# Tuning a nanobody against a WYL domain-containing protein

The target is a WYL domain-containing protein from Alphaproteobacteria.

Target sequence: MDNSRILEAIALRHCLGARYNKLALVLAPHVLYKRNDSFFIDAITITRDGQEPREPKVGSYNLAGLSDLEVLETTFQEHPLFNRMDPKYRDNTLFMIDAD

Starting nanobody, numbered sequentially along the chain: EVQLVESGGGVVQPGGSLRLSCAASGFTVSDYNMYWYRQAAGIERELIASILDEEFILYVDSVKGRFTISRDNSENTMYLQMNSLRAEDTGLYYCATSDPRDQLNRKVWGQGTLVTVSS

Co-folded model of the target and the binder:
Amino acid sequence: MDNSRILEAIALRHCLGARYNKLALVLAPHVLYKRNDSFFIDAITITRDGQEPREPKVGSYNLAGLSDLEVLETTFQEHPLFNRMDPKYRDNTLFMIDAD
Amino acid sequence: EVQLVESGGGVVQPGGSLRLSCAASGFTVSDYNMYWYRQAAGIERELIASILDEEFILYVDSVKGRFTISRDNSENTMYLQMNSLRAEDTGLYYCATSDPRDQLNRKVWGQGTLVTVSS
Repeated sequence: MDNSRILEAIALRHCLGARYNKLALVLAPHVLYKRNDSFFIDAITITRDGQEPREPKVGSYNLAGLSDLEVLETTFQEHPLFNRMDPKYRDNTLFMIDAD
Repeated sequence: EVQLVESGGGVVQPGGSLRLSCAASGFTVSDYNMYWYRQAAGIERELIASILDEEFILYVDSVKGRFTISRDNSENTMYLQMNSLRAEDTGLYYCATSDPRDQLNRKVWGQGTLVTVSS
């Protein structure tokens, strides 16, 4: 697992290409956090197998299930659906996009 | 209360090396996220390296393989070892830190230390 690519995407607000459960994803990762001894990112899904989702949502992705990571040139802004104040992040966050 | 003081900047020729230090007070370096940024003249401050823990270290492409971030808990100090320096590495180097429990990810900054790479 290439943790530096995930950190780079969050730190620079670059979209992240990945595979998860055989799906090709483009993600806007907002936070890296720990849940039940596993690491997760919460991200807005930009595309799933090349198609934009009908409704935007914040997805949770176990780092262990992500592969083929690629930091893309495309950037993102903090999405309104992302609740950075969600209590699940409070004591579990390793890294989050800067507030703006 | 949380404070950072950089040191180790100076003038060096291309191909040379410098080691920057970031002495921390008011917190334990291993408990916080630690960062190095640099600012060249006329450019916004840019992230160049970060260390969250031993499994989560980031270098931007322009410094990969040349710079190494580390920290020493007994000295409560973060370091940036800079090798194979180039003219484009010239700038003010800042350390920064954030509390991972701070959901705004607010940073506290040091004052900066100047690195000049020139013949």

All structures and binding effects here are computed predictions that would need confirming by experiment.

## Hydrogen bonds from CDR3 and CDR1

Round 1 makes N105G in the binder's CDR3, where the asparagine hydrogen-bonds to target D98 and the backbone of target M96. Which way does affinity shift?

Result: Sharply downward, by prediction. The binder can no longer be placed reliably on the target. Glycine has no side chain to make those bonds, and it may also loosen the loop.

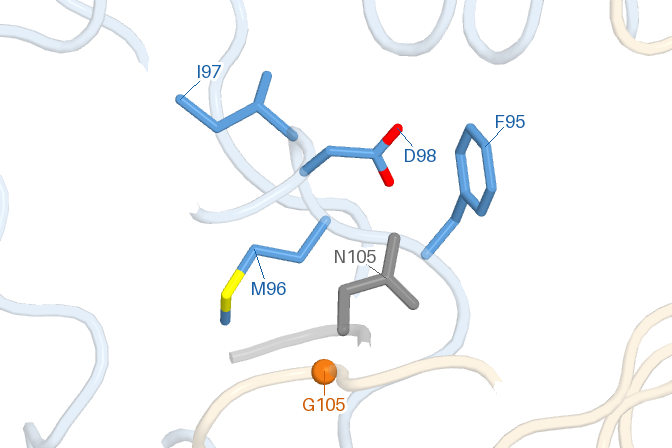
N105G beside target F95, M96, I97 and D98, with the old side chain gray, the new residue orange and the target's residues blue. Only one of the repeated predictions is pictured each time, with dashes for its possible hydrogen bonds; the discussion ignores those that don't recur across predictions.

Round 2 tries N33F in CDR1, replacing an asparagine that hydrogen-bonds to the backbone of target L94. Does this strengthen binding?

Result: No, predicted binding is far weaker, and no dependable bound structure emerges. A phenyl ring cannot supply the amide's hydrogen bond and may be too bulky here.

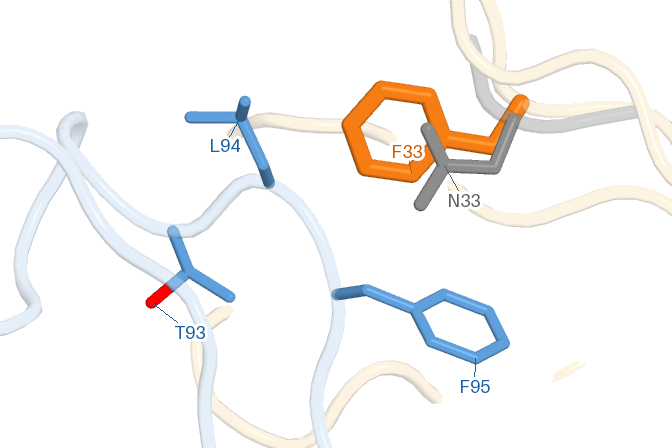
N33F next to target T93, L94 and F95.

## CDR2 and the surface around target L94

Round 3 makes D53T in CDR2, where the aspartate only grazes target L94. Does the binder attach better than before?

Result: Yes, it is predicted to attach better, and this variant becomes the incumbent, the design that further edits build on. T53 makes no lasting target contact, so the cause is unclear, though removing a charge beside a hydrophobic surface may help.

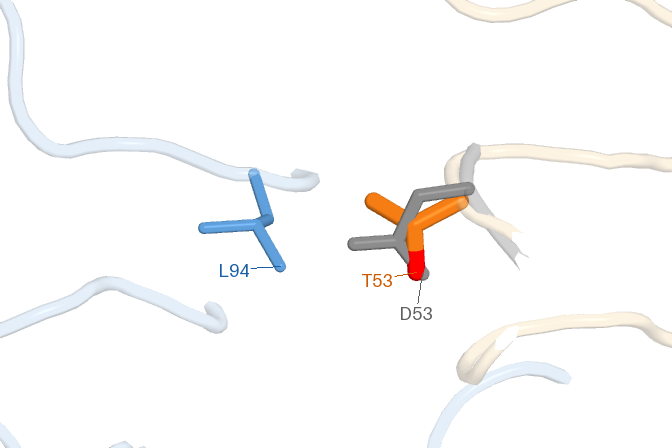
D53T near target L94.

Round 4 tries F56T. This CDR2 phenylalanine nestles among target N3, L7, L32, F39, L63 and L94. Is this a gain-of-binding variant?

Result: No, it is expected to lose a great deal of binding, and its placement becomes uncertain. Small, polar threonine probably leaves this mostly hydrophobic pocket unfilled.

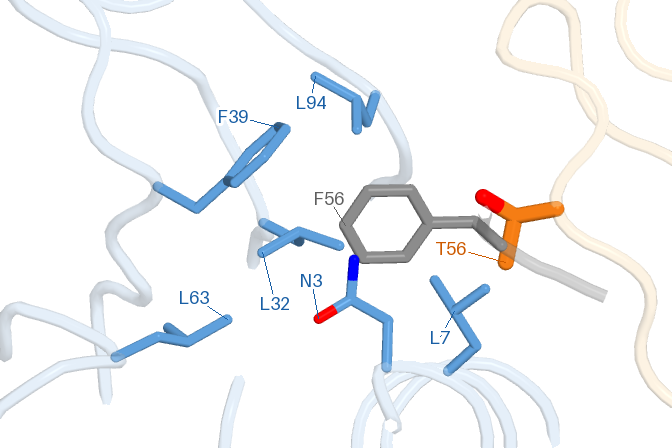
F56T among target N3, L7, L32, F39, L63 and L94.

Round 5 replaces the same pocket-filling ring through F56I. Where does this variant stand against the incumbent?

Result: Far behind in predicted binding, again without a trustworthy complex. Hydrophobicity alone seems insufficient, since isoleucine branches close to the backbone and lacks the ring's reach.

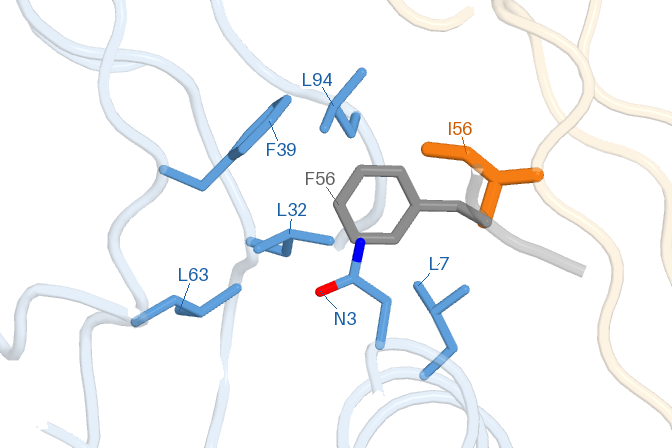
F56I with target N3, L7, L32, F39, L63 and L94.

Round 6 makes P100Y in CDR3, where the proline lightly brushes target T93 and L94. In which direction does affinity move?

Result: Computed affinity drops steeply. Tyrosine makes the same faint contacts, while binder L52 loses target L94, binder F56 loses target L63, and binder E55 loses its backbone hydrogen bond to target N3. Proline's rigidity or compactness may help the neighbouring loops sit properly.

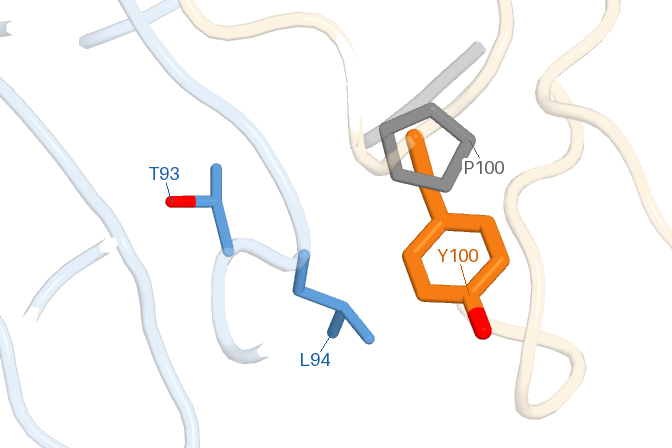
P100Y beside target T93 and L94.

Round 7 combines L52R and K107F. Binder L52 rests against target L7, L94 and F95, and binder K107, in CDR3, forms a salt bridge with target D98. Does the pair strengthen binding?

Result: No, modelled binding gets much weaker, with no reliable bound arrangement. Putting a charge into a hydrophobic patch and removing a salt bridge could each be costly, and this round cannot separate them.

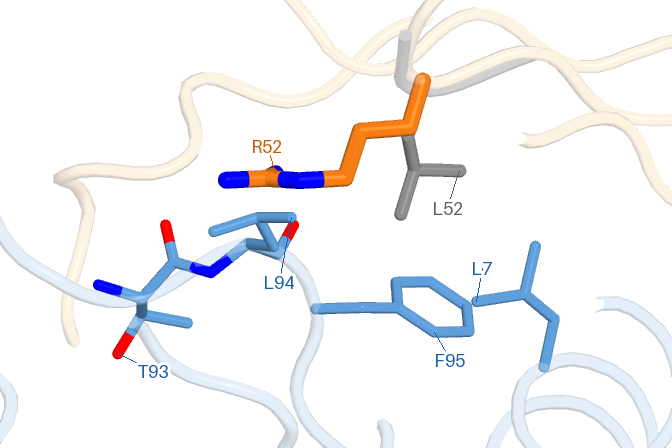
L52R near target L7, T93, L94 and F95, with the variant laid onto the earlier design's pose.

Round 8 tries F56Y, adding a hydroxyl to the binder ring that sits in the pocket around target L7, L32 and F39. Does the binder now attach better?

Result: No, it is predicted to attach far less well. Y56 keeps only target L94. Binder N33 and L52 lose their contacts with that leucine, and binder E55 loses its bond to target N3. The pocket probably has neither room nor a polar partner for the hydroxyl.

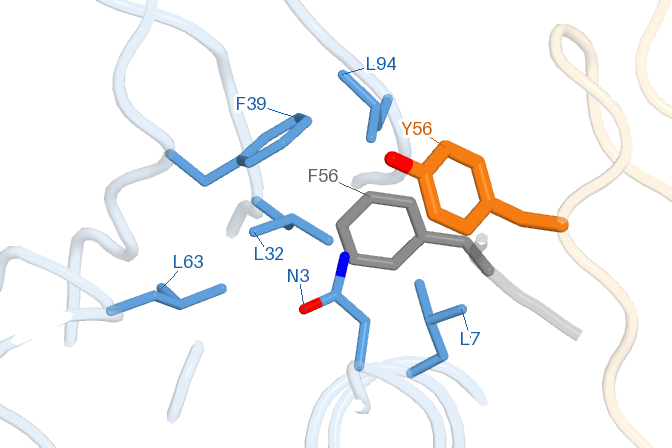
F56Y shown with target N3, L7, L32, F39, L63 and L94.

## CDR3 beside target D98

Round 9 pairs L104Y with N105D. Binder L104 lies against target M85 and A99 and shares a backbone hydrogen bond with A99, while binder N105 bonds to target M96 and D98. Should this count as a gain of binding?

Result: No, the predicted loss is large, and the binder's position is unresolved. Aspartate may repel target D98 and tyrosine may crowd the loop, but neither edit can be singled out.

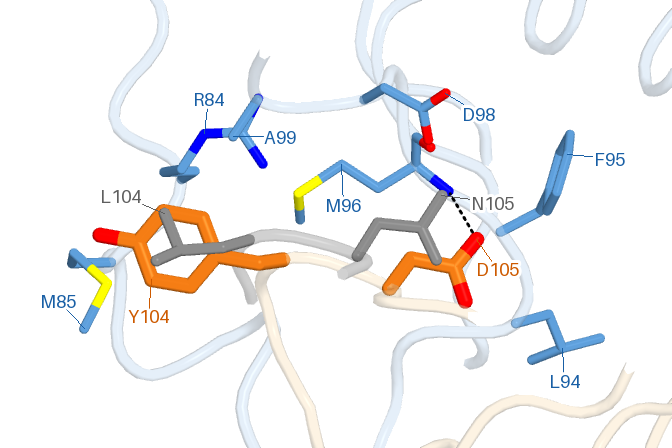
L104Y and N105D near target R84, M85, M96, D98 and A99.

Round 10 makes K107F alone, replacing the lysine that pairs with target D98. How does it compare with the incumbent?

Result: It falls far behind in computed binding, and no convincing complex forms. The salt bridge is probably important. This edit could by itself account for round 7, leaving the effect of L52R unknown.

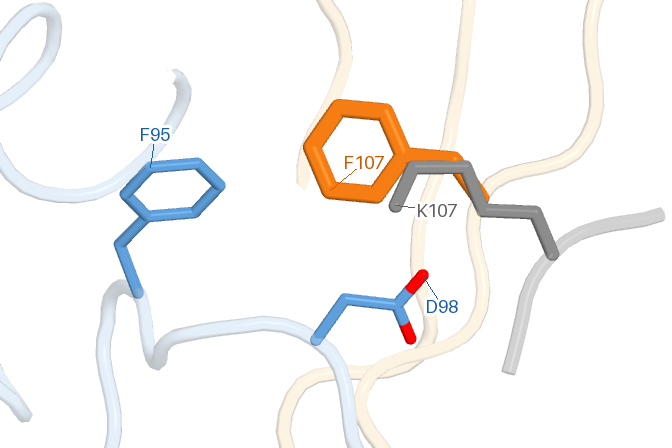
K107F beside target F95 and D98.

## The target's N-terminal helix and the strand at F95

Round 11 makes L58F in CDR2, where the leucine leans on L7 and E8 of the target helix. Does affinity rise, fall or hold?

Result: It is expected to fall. F58 touches the same residues, but binder L52 loses contact with target L94. The larger ring may nudge CDR2 out of position.

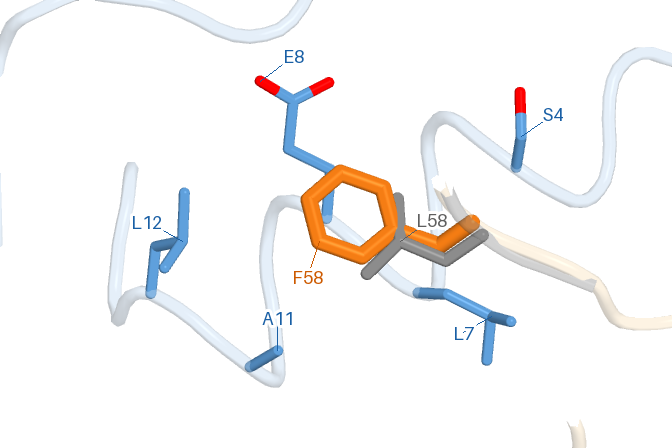
L58F along target S4, L7, E8, A11 and L12.

Round 12 combines L52I and T53S. Binder L52 contacts target L7, L94 and F95, whereas binder T53 has no consistent partner. Do these edits strengthen binding?

Result: Yes, predicted binding strengthens, and both pass into the new incumbent. I52 meets the same target residues and S53 still has no stable contact, so the contacts do not explain the gain. A subtle change in fit from either edit is possible.

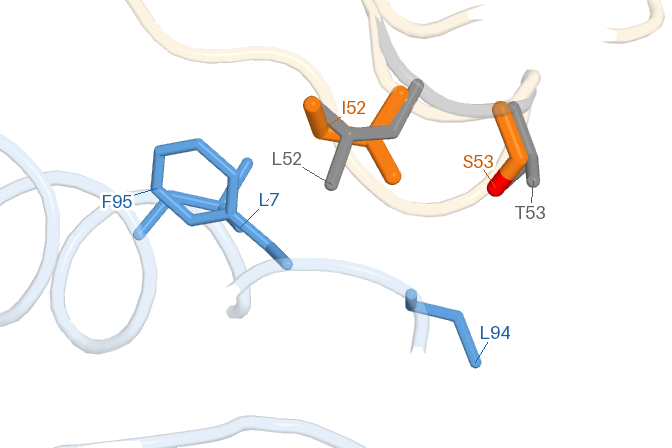
L52I and T53S near target L7, L94 and F95.

Round 13 tries N33L with L58Y. Binder N33 bonds to the backbone of target L94, and binder L58 sits against target L7 and E8. Is attachment better afterwards?

Result: No, modelled attachment is much poorer, with no clear docking position. Leucine, like phenylalanine in round 2, cannot make the asparagine's hydrogen bond, and a ring at position 58 is unfavorable in round 11. Either edit or both may be responsible.

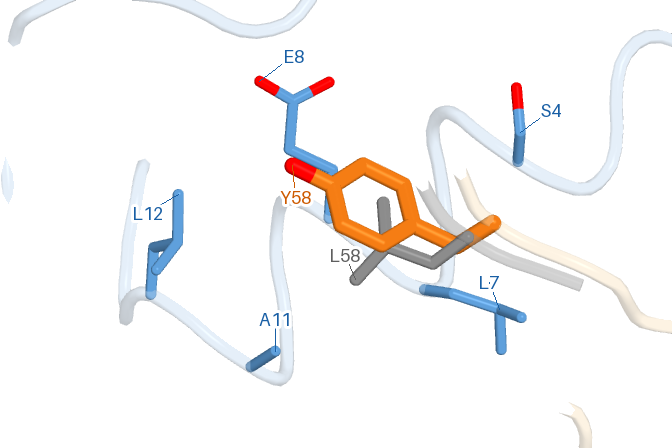
L58Y along target S4, L7, E8, A11 and L12.

Round 14 makes Y35M in CDR1, where the tyrosine lies against target F95. Does this variant gain binding?

Result: No, it is predicted to lose binding. M35 finds no lasting contact, and binder I52 parts from target L94. Flexible methionine apparently cannot replace the contact between aromatic rings.

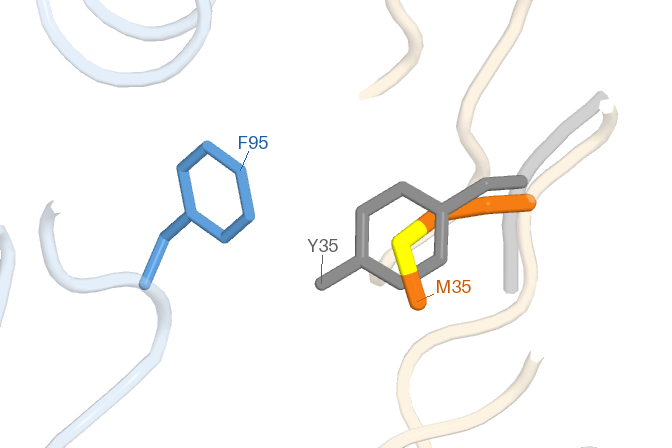
Y35M next to target F95.

Round 15 tries E55F in CDR2. The glutamate hydrogen-bonds through its backbone to target N3. Where does the variant stand relative to the incumbent?

Result: Behind it in expected binding. The backbone bond survives, but binder F56 loses contact with target L63. A bulky neighbour may disturb how that ring settles into its pocket.

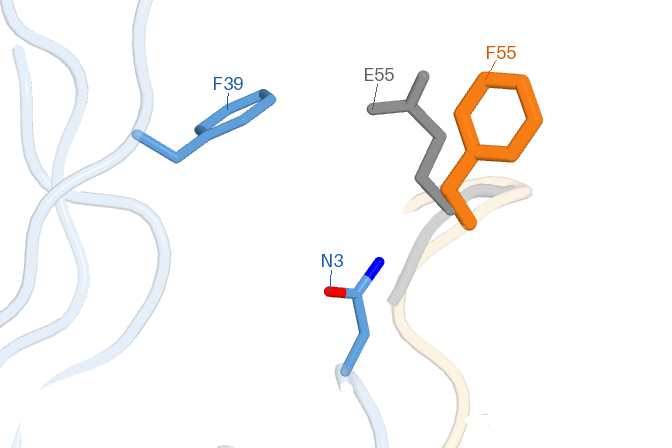
E55F beside target N3 and F39.

## The CDR3 loop and the hydrophobic pocket

Round 16 makes Q103V in CDR3. The glutamine rests against target R84 and M85, and hydrogen-bonds to R84 through both its backbone and its side chain. Which way does affinity go?

Result: Upward, by prediction, and Q103V joins the incumbent. Valine keeps the backbone bond to target R84 and the contact with M85, but gives up the other R84 contacts. A compact hydrophobic side chain may suit the methionine and steady the loop enough to outweigh that loss.

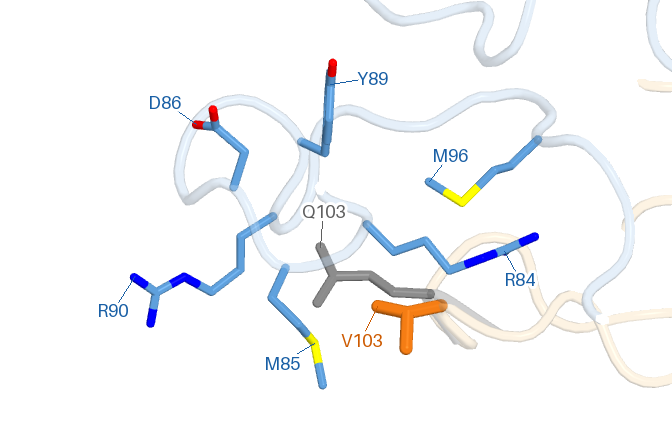
Q103V among target R84, M85, D86, Y89, R90 and M96.

Round 17 tries F56M, replacing the ring held among target N3, L7, L32, F39, L63 and L94. Does methionine strengthen binding?

Result: No, computed binding gets weaker. M56 retains target N3, L32, F39 and L94 but misses L7 and L63, and binder E55 loses its bond to target N3. Long, pliable and nonpolar, methionine probably fills part of the pocket, which would explain a milder setback than with threonine, isoleucine or tyrosine.

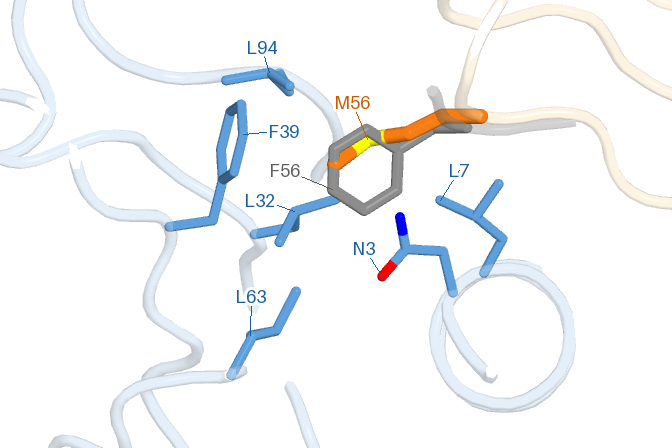
F56M among target N3, L7, L32, F39, L63 and L94.

Round 18 makes N105S, exchanging the amide that bonds to target M96 and D98 for a hydroxyl. Does the binder attach better?

Result: No, it is expected to attach less well. S105 only skims target R84, M96, I97 and D98. Serine seems too short to make the asparagine's bonds, though it may preserve the loop's shape better than glycine.

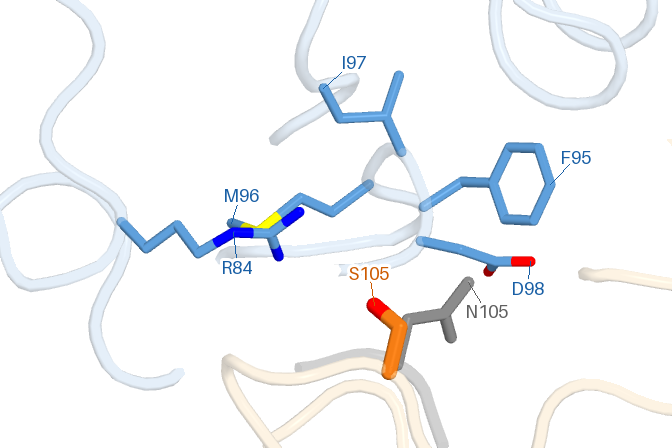
N105S near target R84, F95, M96, I97 and D98.

## The interface as a whole

The best design is the incumbent from round 16. It differs from the start by L52I, D53S and Q103V, is predicted to bind far better, and has a confidently modelled interface.

Final sequence: EVQLVESGGGVVQPGGSLRLSCAASGFTVSDYNMYWYRQAAGIERELIASIISEEFILYVDSVKGRFTISRDNSENTMYLQMNSLRAEDTGLYYCATSDPRDVLNRKVWGQGTLVTVSS

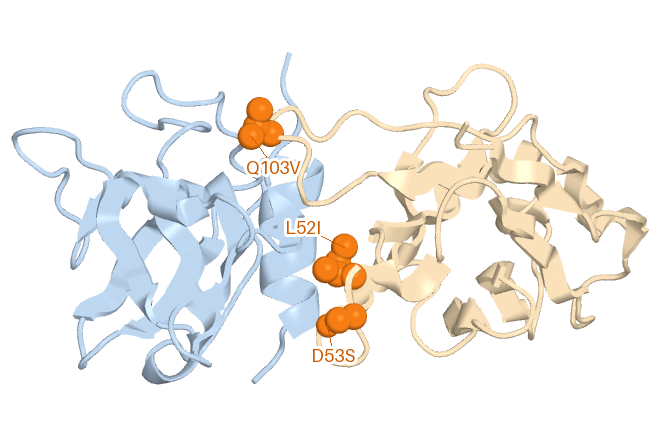
The final complex, with the target pale blue, the binder pale orange and the side chains that differ from the start as orange spheres.

The predictions favor a binder with phenylalanine at position 56, filling the pocket lined by target L7, L32, F39, L63 and L94. Around it, they favor aliphatic side chains at binder positions 52 and 58, the ring of binder Y35 against target F95, and a small, neutral residue at binder position 53.

The polar contacts appear just as particular: binder N33 to the backbone of target L94, binder N105 to target M96 and D98, and binder K107 to target D98. Binder positions 103 and 104 hold target R84 and A99 through backbone bonds, with valine and leucine the favored side chains among those tried.

For predicted affinity, avoid shrinking binder F56 or adding a hydroxyl to it, removing those asparagines or the lysine, and placing aromatic rings at binder positions 55, 58 or 100. The predictions favor modest, compact substitutions that leave the pocket contacts and these polar anchors intact.